Client: The target is a DUF2188 domain-containing protein from Hyphomicrobiales.

Target sequence: MPTAAAPTTRPHFKIGRDREGHWIAVETHGRGGGYFRSRDDALHYARAEAGAGAVSFSNRPLALRLS

Starting nanobody, numbered sequentially along the chain: EVQLVESGGGLVQPGGSLRLSCAASGRTLSSFFTAWYRQAPGKGRELVAGIISPGRTKYADSVKGRFTISRDNAKNTLYLQMNSLRPEDTAVYYCVASRNFIYFGGKLRVEPYAYWGQGTLVTVSS

The two are predicted to dock like this:
């Protein structure tokens, strides 16, 4: 619980695979994400970054863009 | 802890080719997400190519179709084959080993404490 003004939207991370089978965490508003060696690594990252926000799993392919 | 040493840089004419090597010691590269970054004079570091475990690859749009990243696990060495070189490819090229890549704002960033080599200079000039 912050003592200063909180962000206007809470982070929401989705965890799943891309079309090539890589483990991904991605924030729904574009504020973060990454590639991970395992599902557990992706989940650990997402929980740490989300704080009080949400983490969910996706059965649909997810994507990250490099550029 | 892993130590990374790049080699293979040099002066080459536009349209030429170079192969960069990155010899690793201390730990096996297969336990890391491995990548090549580059830094042109006066610019920030940018991802060129990465191997996303297990052995899957991603490339910056500017190098797709021209550059190929590969890894020889028996030699513990990461490679970058650079073909059809252009003057804008001029940069210091760095070998990087990281446990994860964190993506934000369209850019992939290495995690804190990623391991970096010293770099090898590539100059593409007529």
């Amino acid at each position: 619980m912050p003592t200063a003004a909180a962000p206007t939207t809470r982070p929401h991370f989705k965890i799943g695979r891309d079309r090539e089978g890589h483990w991904i965490a991605v924030e729904t508003h574009g504020r973060g994400g990454g590639y991970f060696r395992s599902r557990d690594d992706a989940l650990h990252y997402a929980r740490a970054e989300a704080g009080a926000g949400a983490v969910s799993f996706s059965n649909r392919p997810l994507a990250l863009r490099l550029s | 802890e892993v130590q990374l040493v790049e080699s293979g840089g040099g002066l080459v004419q536009p349209g030429g080719s170079l192969r960069l090597s990155c010899a690793a010691s201390g730990r096996t590269l297969s336990s890391f997400f491995t990548a090549w970054y580059r830094q042109a004079p006066g610019k920030g570091r940018e991802l060129v190519a990465g191997i996303i475990s297990p052995g899957r690859t991603k490339y910056a749009d500017s190098v797709k179709g021209r550059f190929t990243i590969s890894r020889d696990n028996a030699k513990n060495t990461l490679y970058l084959q650079m073909n059809s070189l252009r003057p804008e490819d001029t940069a210091v090229y760095y070998c990087v080993a990281s446990r994860n890549f964190i993506y934000f704002g369209g850019k992939l960033r290495v995690e804190p404490y990623a391991y970096w080599g010293q770099g090898t200079l590539v100059t593409v000039s007529s």

Consultant: The structures and binding effects are all computed rather than measured, so they may be mistaken.

Client: The first trial is I102L, in the binder's CDR3, where isoleucine rests against target Y45. True or false: this replacement weakens binding.

Consultant: False; predicted binding barely shifts. The variant has no reliable pose to explain why. The starting design remains the parent sequence, the best so far and the basis for the next trial.

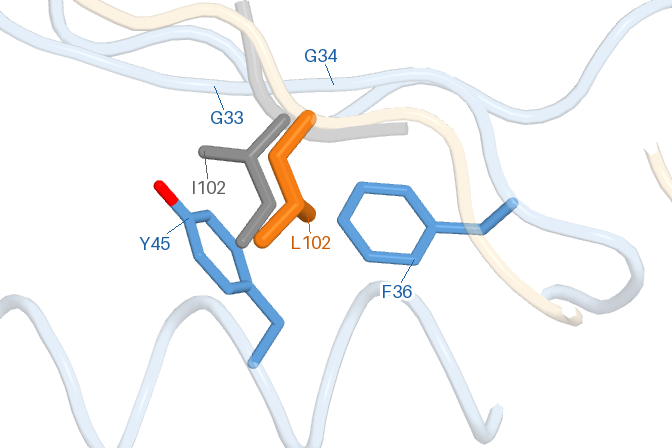
I102L near target F36 and Y45, with the old side chain gray, the new one orange and target residues blue. Only one of the repeated predictions is pictured each time, with dashes for its possible hydrogen bonds; a bond that most other predictions lack is treated as absent in the text.

Client: In CDR2, binder R56 only grazes target E20. What happens to binding with R56N?

Consultant: It is predicted to stay level. The asparagine hydrogen-bonds to target Y35, apparently for little net gain, and the parent sequence stays.

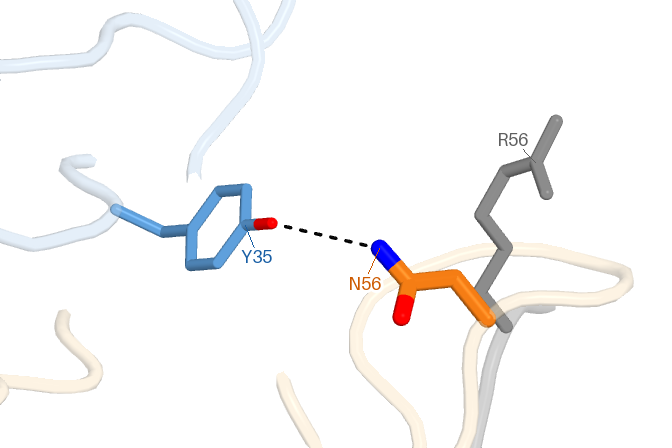
R56N beside target Y35, with the old binder laid onto the new pose.

Client: Binder G55 has no steady contact, N100 lies against target F36, and Y103 meets target L64 and L66 while hydrogen-bonding to the backbones of G33 and R65. Would G55S, N100R and Y103F together hurt the binder's grip?

Consultant: No, they should improve it greatly, and this becomes the parent sequence. Binder S55 hydrogen-bonds to target E20, R100 still meets target F36, and S30 gains a backbone hydrogen bond to target R37. Binder F103 loses the bond to target R65 but keeps its other contacts. A ring without a hydroxyl may suit the leucines better, though this trial cannot apportion credit.

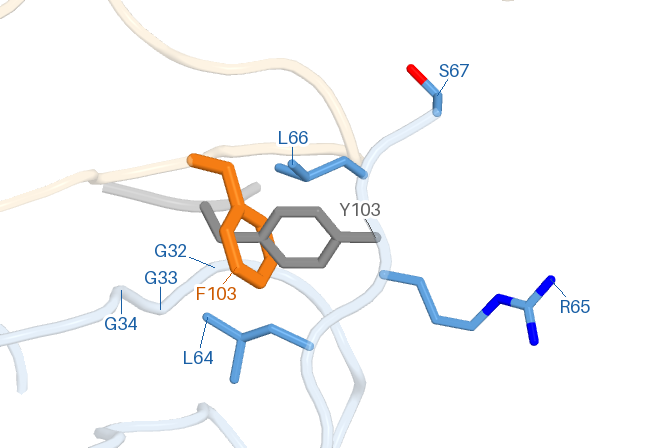
Y103F among target G33, L64, R65 and L66.

Client: Binder S31 brushes target R37, F33 sits against target Y35, F36 and R37, and R100 touches that same F36. True or false: S31D, F33W and R100L together make a weaker binder.

Consultant: True, it is predicted to be far weaker, and they are dropped. No dependable pose emerges. Tryptophan might crowd the site, but either charge change could also matter.

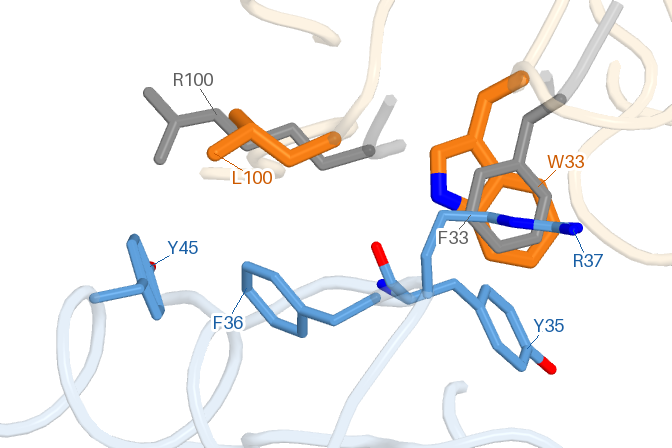
F33W and R100L near target Y35, F36, R37 and Y45.

Client: Binder S30 has a backbone hydrogen bond to target R37, while R56 and F104 lean on target E20 and R31, respectively. What happens with S30E, R56Y and F104E?

Consultant: Predicted binding deteriorates sharply, so the parent sequence stands. The variant cannot be placed with confidence. Adding acidic residues while removing an arginine may be unfavorable near target E20, but no single replacement can be blamed.

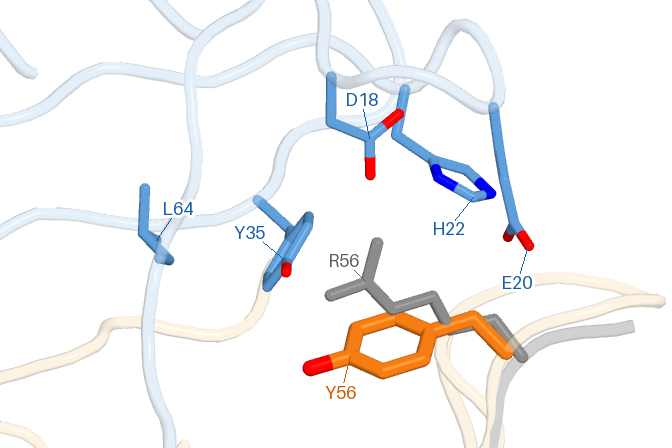
R56Y near target D18, E20 and Y35, with the variant laid onto the earlier design's pose.

Client: Binder I52 nestles against target Y35. Would I52L hurt the grip?

Consultant: Yes, it is expected to weaken binding and is not kept. Leucine still meets target Y35, and binder K58 gains a hydrogen bond to the backbone of target S67, so the contacts do not explain the loss. Isoleucine's branching close to the backbone may simply fit better.

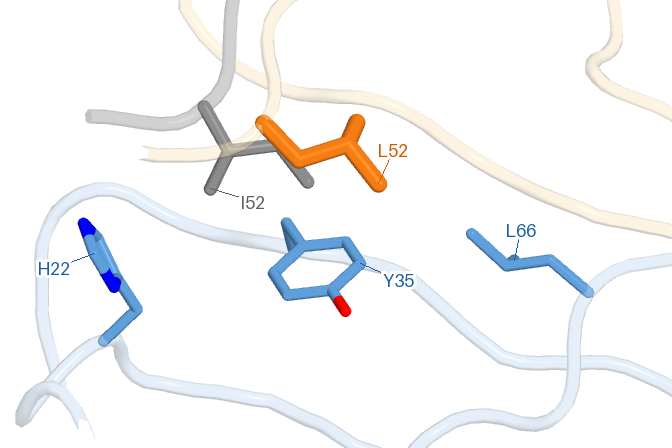
I52L beside target H22, Y35 and L66.

Client: In CDR1, binder F33 lies across target Y35, F36 and R37. True or false: F33I weakens binding.

Consultant: True, and the predicted loss is large, so phenylalanine stays. There is no trustworthy pose. Isoleucine is also hydrophobic, which suggests that this position needs the breadth of a flat ring.

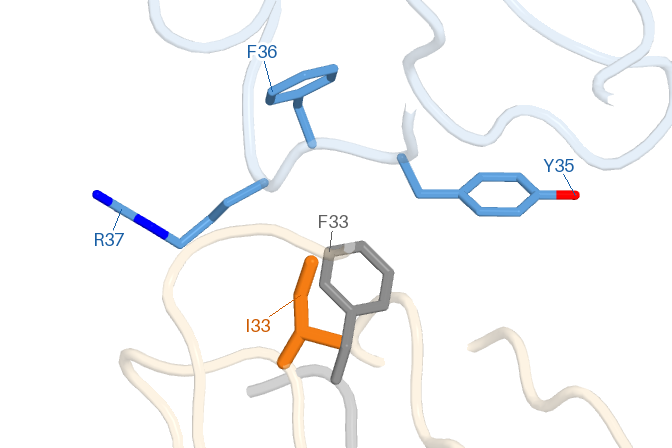
F33I beside target Y35, F36 and R37.

Client: Binder S55 hydrogen-bonds to target E20, R100 contacts target F36, and F101 both rests on target Y35 and pairs with its backbone. What happens with S55T, R100G and F101M?

Consultant: Modelled binding deteriorates, and none is kept. T55 and M101 preserve the hydrogen bonds, but M101 loses the packing against target Y35, and G100 only skims target Y35 and F36. Binder I52 gains contact with target L66, and R99 a backbone bond with target R37. The lost side-chain packing plausibly outweighs those gains.

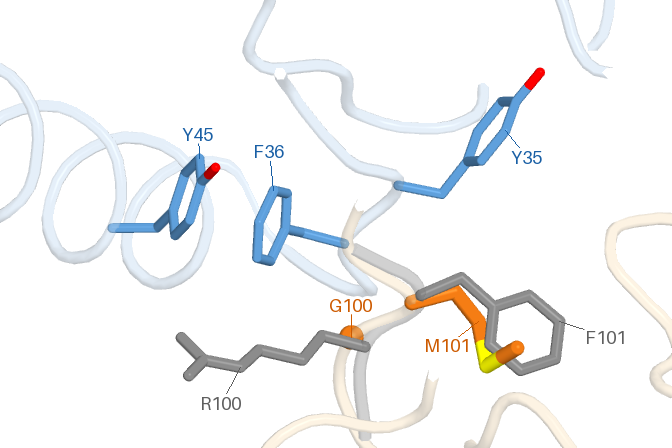
F101M and R100G near target Y35, F36 and Y45.

Client: Binder I102 touches target F36 and Y45, F103 meets target L64, L66 and the G33 backbone, and A114 has no steady partner. Would I102G, F103Y and A114G hurt the grip?

Consultant: Yes, severely in the prediction, so the parent sequence is unchanged. The pose is uncertain. Glycines could remove packing and loosen CDR3, but their effect cannot be separated from the tyrosine's.

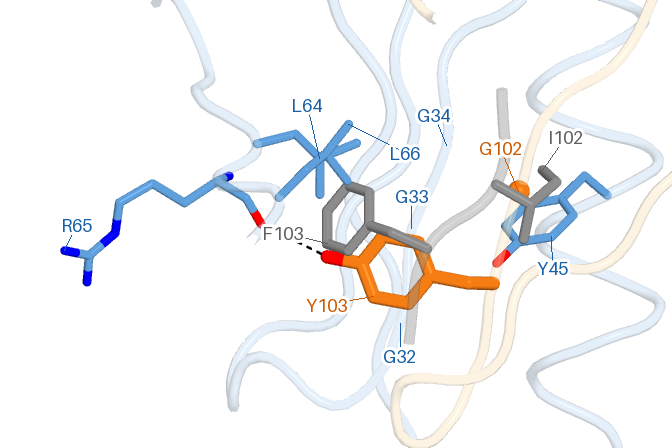
F103Y and I102G near target G33, Y45, L64 and L66.

Client: Back to binder I52, against target Y35. True or false: I52K makes a weaker binder.

Consultant: True, a much weaker one by prediction, and isoleucine stays. No convincing pose results. Burying a charge against the aromatic ring in place of a compact hydrophobic group is probably costly.

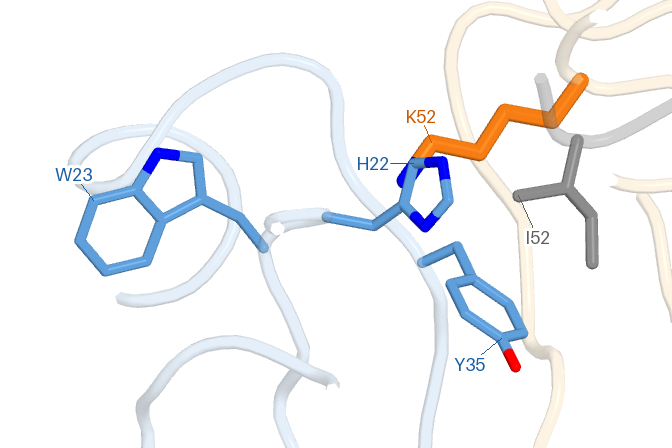
I52K near target H22, W23 and Y35, with the variant laid onto the earlier design's pose.

Client: Binder S53 hydrogen-bonds to target E20 and touches H22. Binder R56 also meets that glutamate, and F101 has its packing and backbone bond with target Y35. What happens with S53N, R56M and F101T?

Consultant: Binding is expected to fall steeply, and the set is discarded. Without a reliable pose the cause is unclear, though contacts around both target E20 and Y35 could be disturbed.

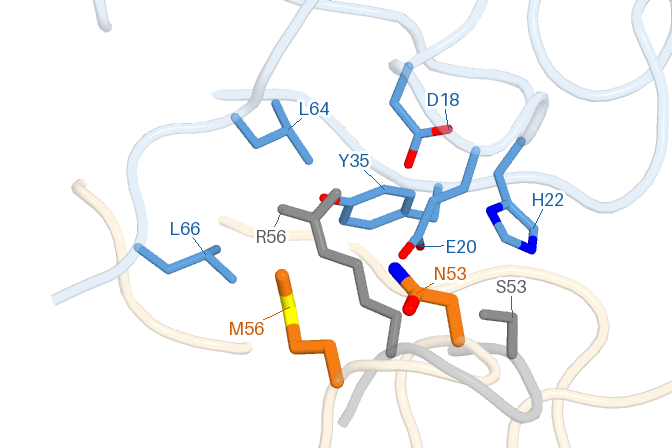
R56M and S53N near target E20, H22 and Y35.

Client: Binder F103 sits against target L64 and L66 and pairs with the G33 backbone. Would F103Y alone hurt the grip?

Consultant: Yes, predicted binding drops greatly and the pose becomes uncertain, so F103 stays. The hydroxyl may be unwelcome beside the leucines. Tyrosine is accommodated in the starting design, so context matters, but this reversal suggests that Y103F contributes to the earlier gain.

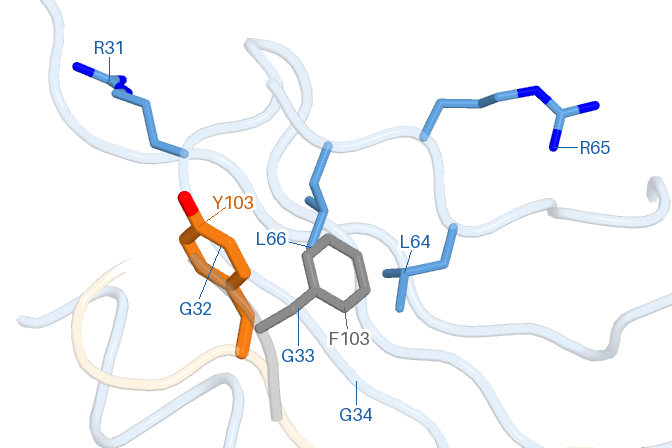
F103Y among target G33, L64, R65 and L66.

Client: Take the same binder residue, with the same leucine and backbone contacts. True or false: F103Q weakens binding.

Consultant: True, the computed loss is large, and it is not adopted. This variant also lacks a settled pose. Glutamine could offer the same backbone bond, so the nonpolar ring is probably what matters.

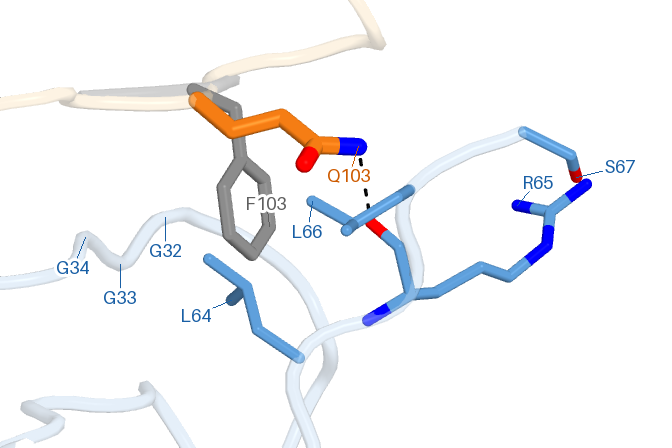
F103Q among target G33, L64, L66 and S67.

Client: Binder F33 contacts target Y35, F36 and R37, and S53 engages target E20 and H22. Binder R99 lies against target R37 and forms a salt bridge with D41. What happens with F33I, S53N and R99Y?

Consultant: Predicted binding deteriorates badly, with no clear pose, and the parent sequence holds. F33I alone already gives a large loss, so this says little about the other replacements or the salt bridge.

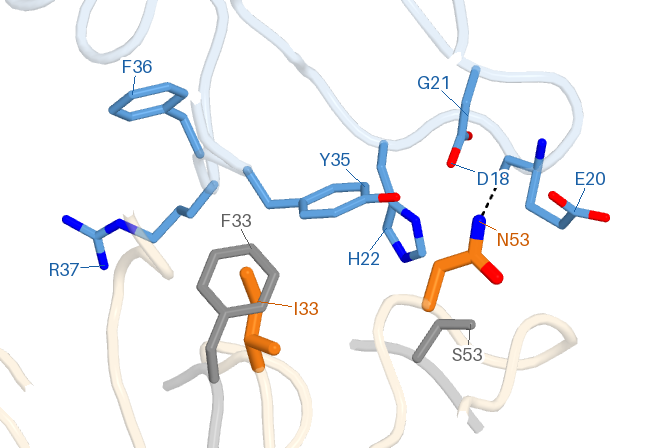
F33I and S53N near target E20, H22, Y35, F36 and R37.

Client: Binder K58 makes only glancing contact with target L66. Would K58D hurt the grip?

Consultant: Yes, it is predicted to weaken it greatly and is left out. Binder D58 and I52 both rest on target L66, and R56 bonds to the target L64 backbone, while S30 loses its bond to target R37. Those contacts hardly explain so large a loss. A carboxylate may be poorly suited to lying against leucine.

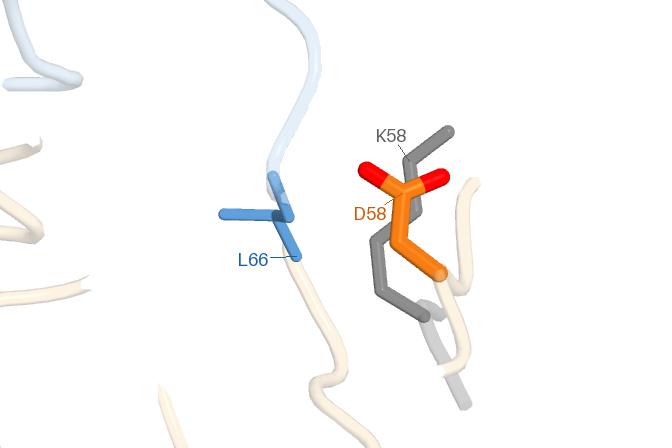
K58D beside target L66.

Client: Binder S55 hydrogen-bonds to target E20. True or false: S55K makes a weaker binder.

Consultant: True, modelled binding weakens, and serine stays. Lysine scarcely contacts the glutamate despite their opposite charges. A short, well-placed hydroxyl seems more useful here than a charge on a long, flexible chain.

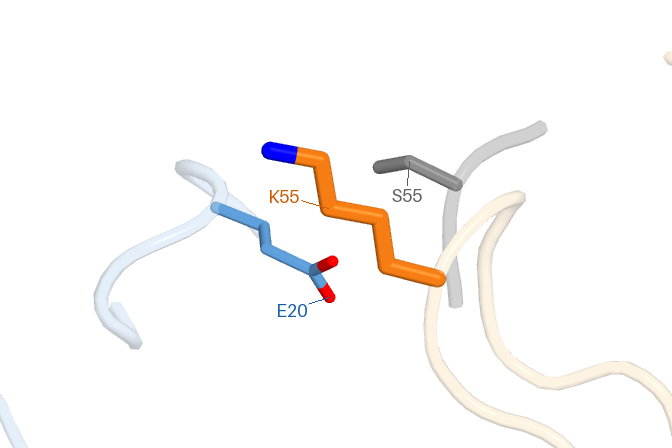
S55K beside target E20.

Client: In the current parent sequence, binder R56 rests against target E20. What happens with R56N in this background?

Consultant: Binding is predicted to improve, and this becomes the parent sequence. N56 hydrogen-bonds to target Y35, as in its earlier trial, and now also lies against target L66. That added contact may explain why a previously neutral replacement helps once other positions have changed.

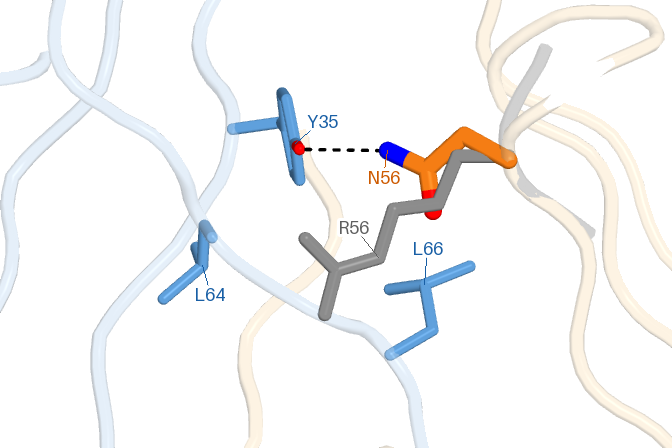
R56N near target Y35, L64 and L66, with the old binder laid onto the new pose.

Client: Binder I52 now touches target H22 and Y35, F103 meets target G33, L64 and L66, and F104 leans on target R31. Would I52L, F103A and F104V hurt the grip?

Consultant: Yes, the expected loss is large, and none carries forward. L52 retains only target Y35, A103 keeps target G33 and L64 but loses L66, and V104 hardly reaches target R31. Binder G106 gains a backbone bond with target S67, and L108 meets target L66, but these apparently cannot make up for the lost packing.

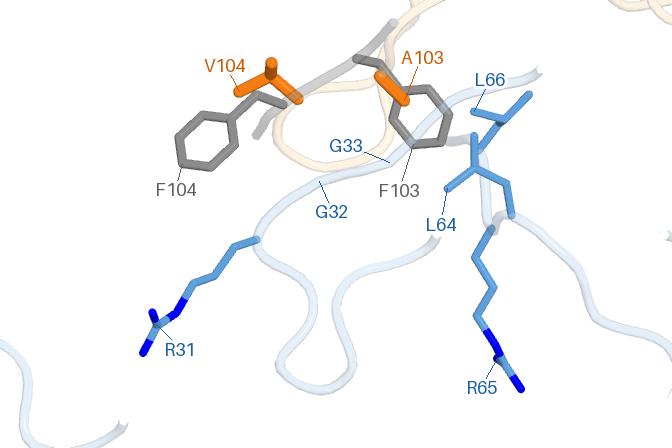
F103A and F104V near target R31, G33, L64 and L66.

Client: Binder K58 now sits against target L66. True or false: K58H weakens binding.

Consultant: False, predicted binding becomes far stronger, and the replacement is kept. H58 both rests on target L66 and hydrogen-bonds to its backbone. Binder N56 gains bonds to the backbones of target L64 and L66, and S55 a backbone bond to target R65, though S53 loses its bond to target E20. The compact, polar ring probably helps seat CDR2 along the target's terminal loop.

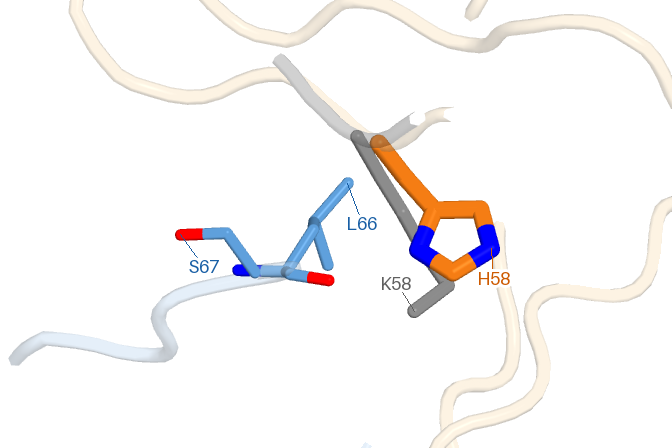
K58H beside target L66 and S67.

Client: Which design is best overall?

Consultant: The one carrying G55S, R56N, K58H, N100R and Y103F. Its predicted binding is far better than the starting design's, and its interface is modelled with confidence.

Final sequence: EVQLVESGGGLVQPGGSLRLSCAASGRTLSSFFTAWYRQAPGKGRELVAGIISPSNTHYADSVKGRFTISRDNAKNTLYLQMNSLRPEDTAVYYCVASRRFIFFGGKLRVEPYAYWGQGTLVTVSS

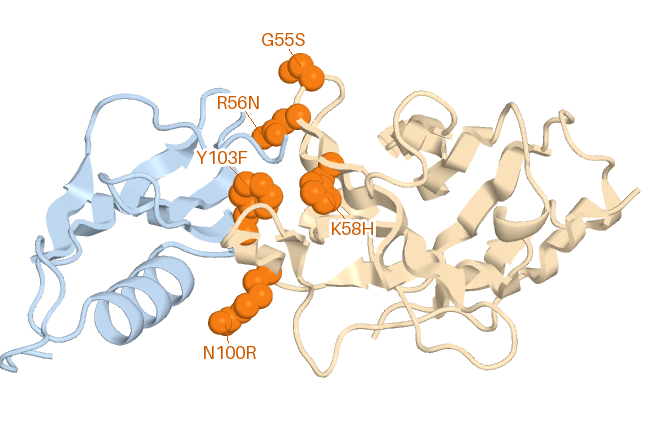
The final complex, with the target pale blue, the binder pale orange and side chains that differ from the start as orange spheres.

Client: What does this target want from a binder?

Consultant: The predictions favor backbone pairing surrounded by hydrophobic packing. Binder F101 and F103 pair with the target strand at Y35 and G33, and phenylalanine is the best residue tried at 103, against target L64 and L66. Binder F33 covers target H22, Y35 and F36, while I52 fits against target Y35 and L66. Binder R100, I102 and F104 add packing, though their individual worth is less certain.

In CDR2, the predictions favor compact hydrogen-bonding side chains: serine at 55, asparagine at 56 and histidine at 58, together engaging the target loop from L64 to L66. They disfavor lysine at binder positions 52 and 55, even leucine at 52, aspartate at 58, losing the ring at 33, and adding polarity at 103.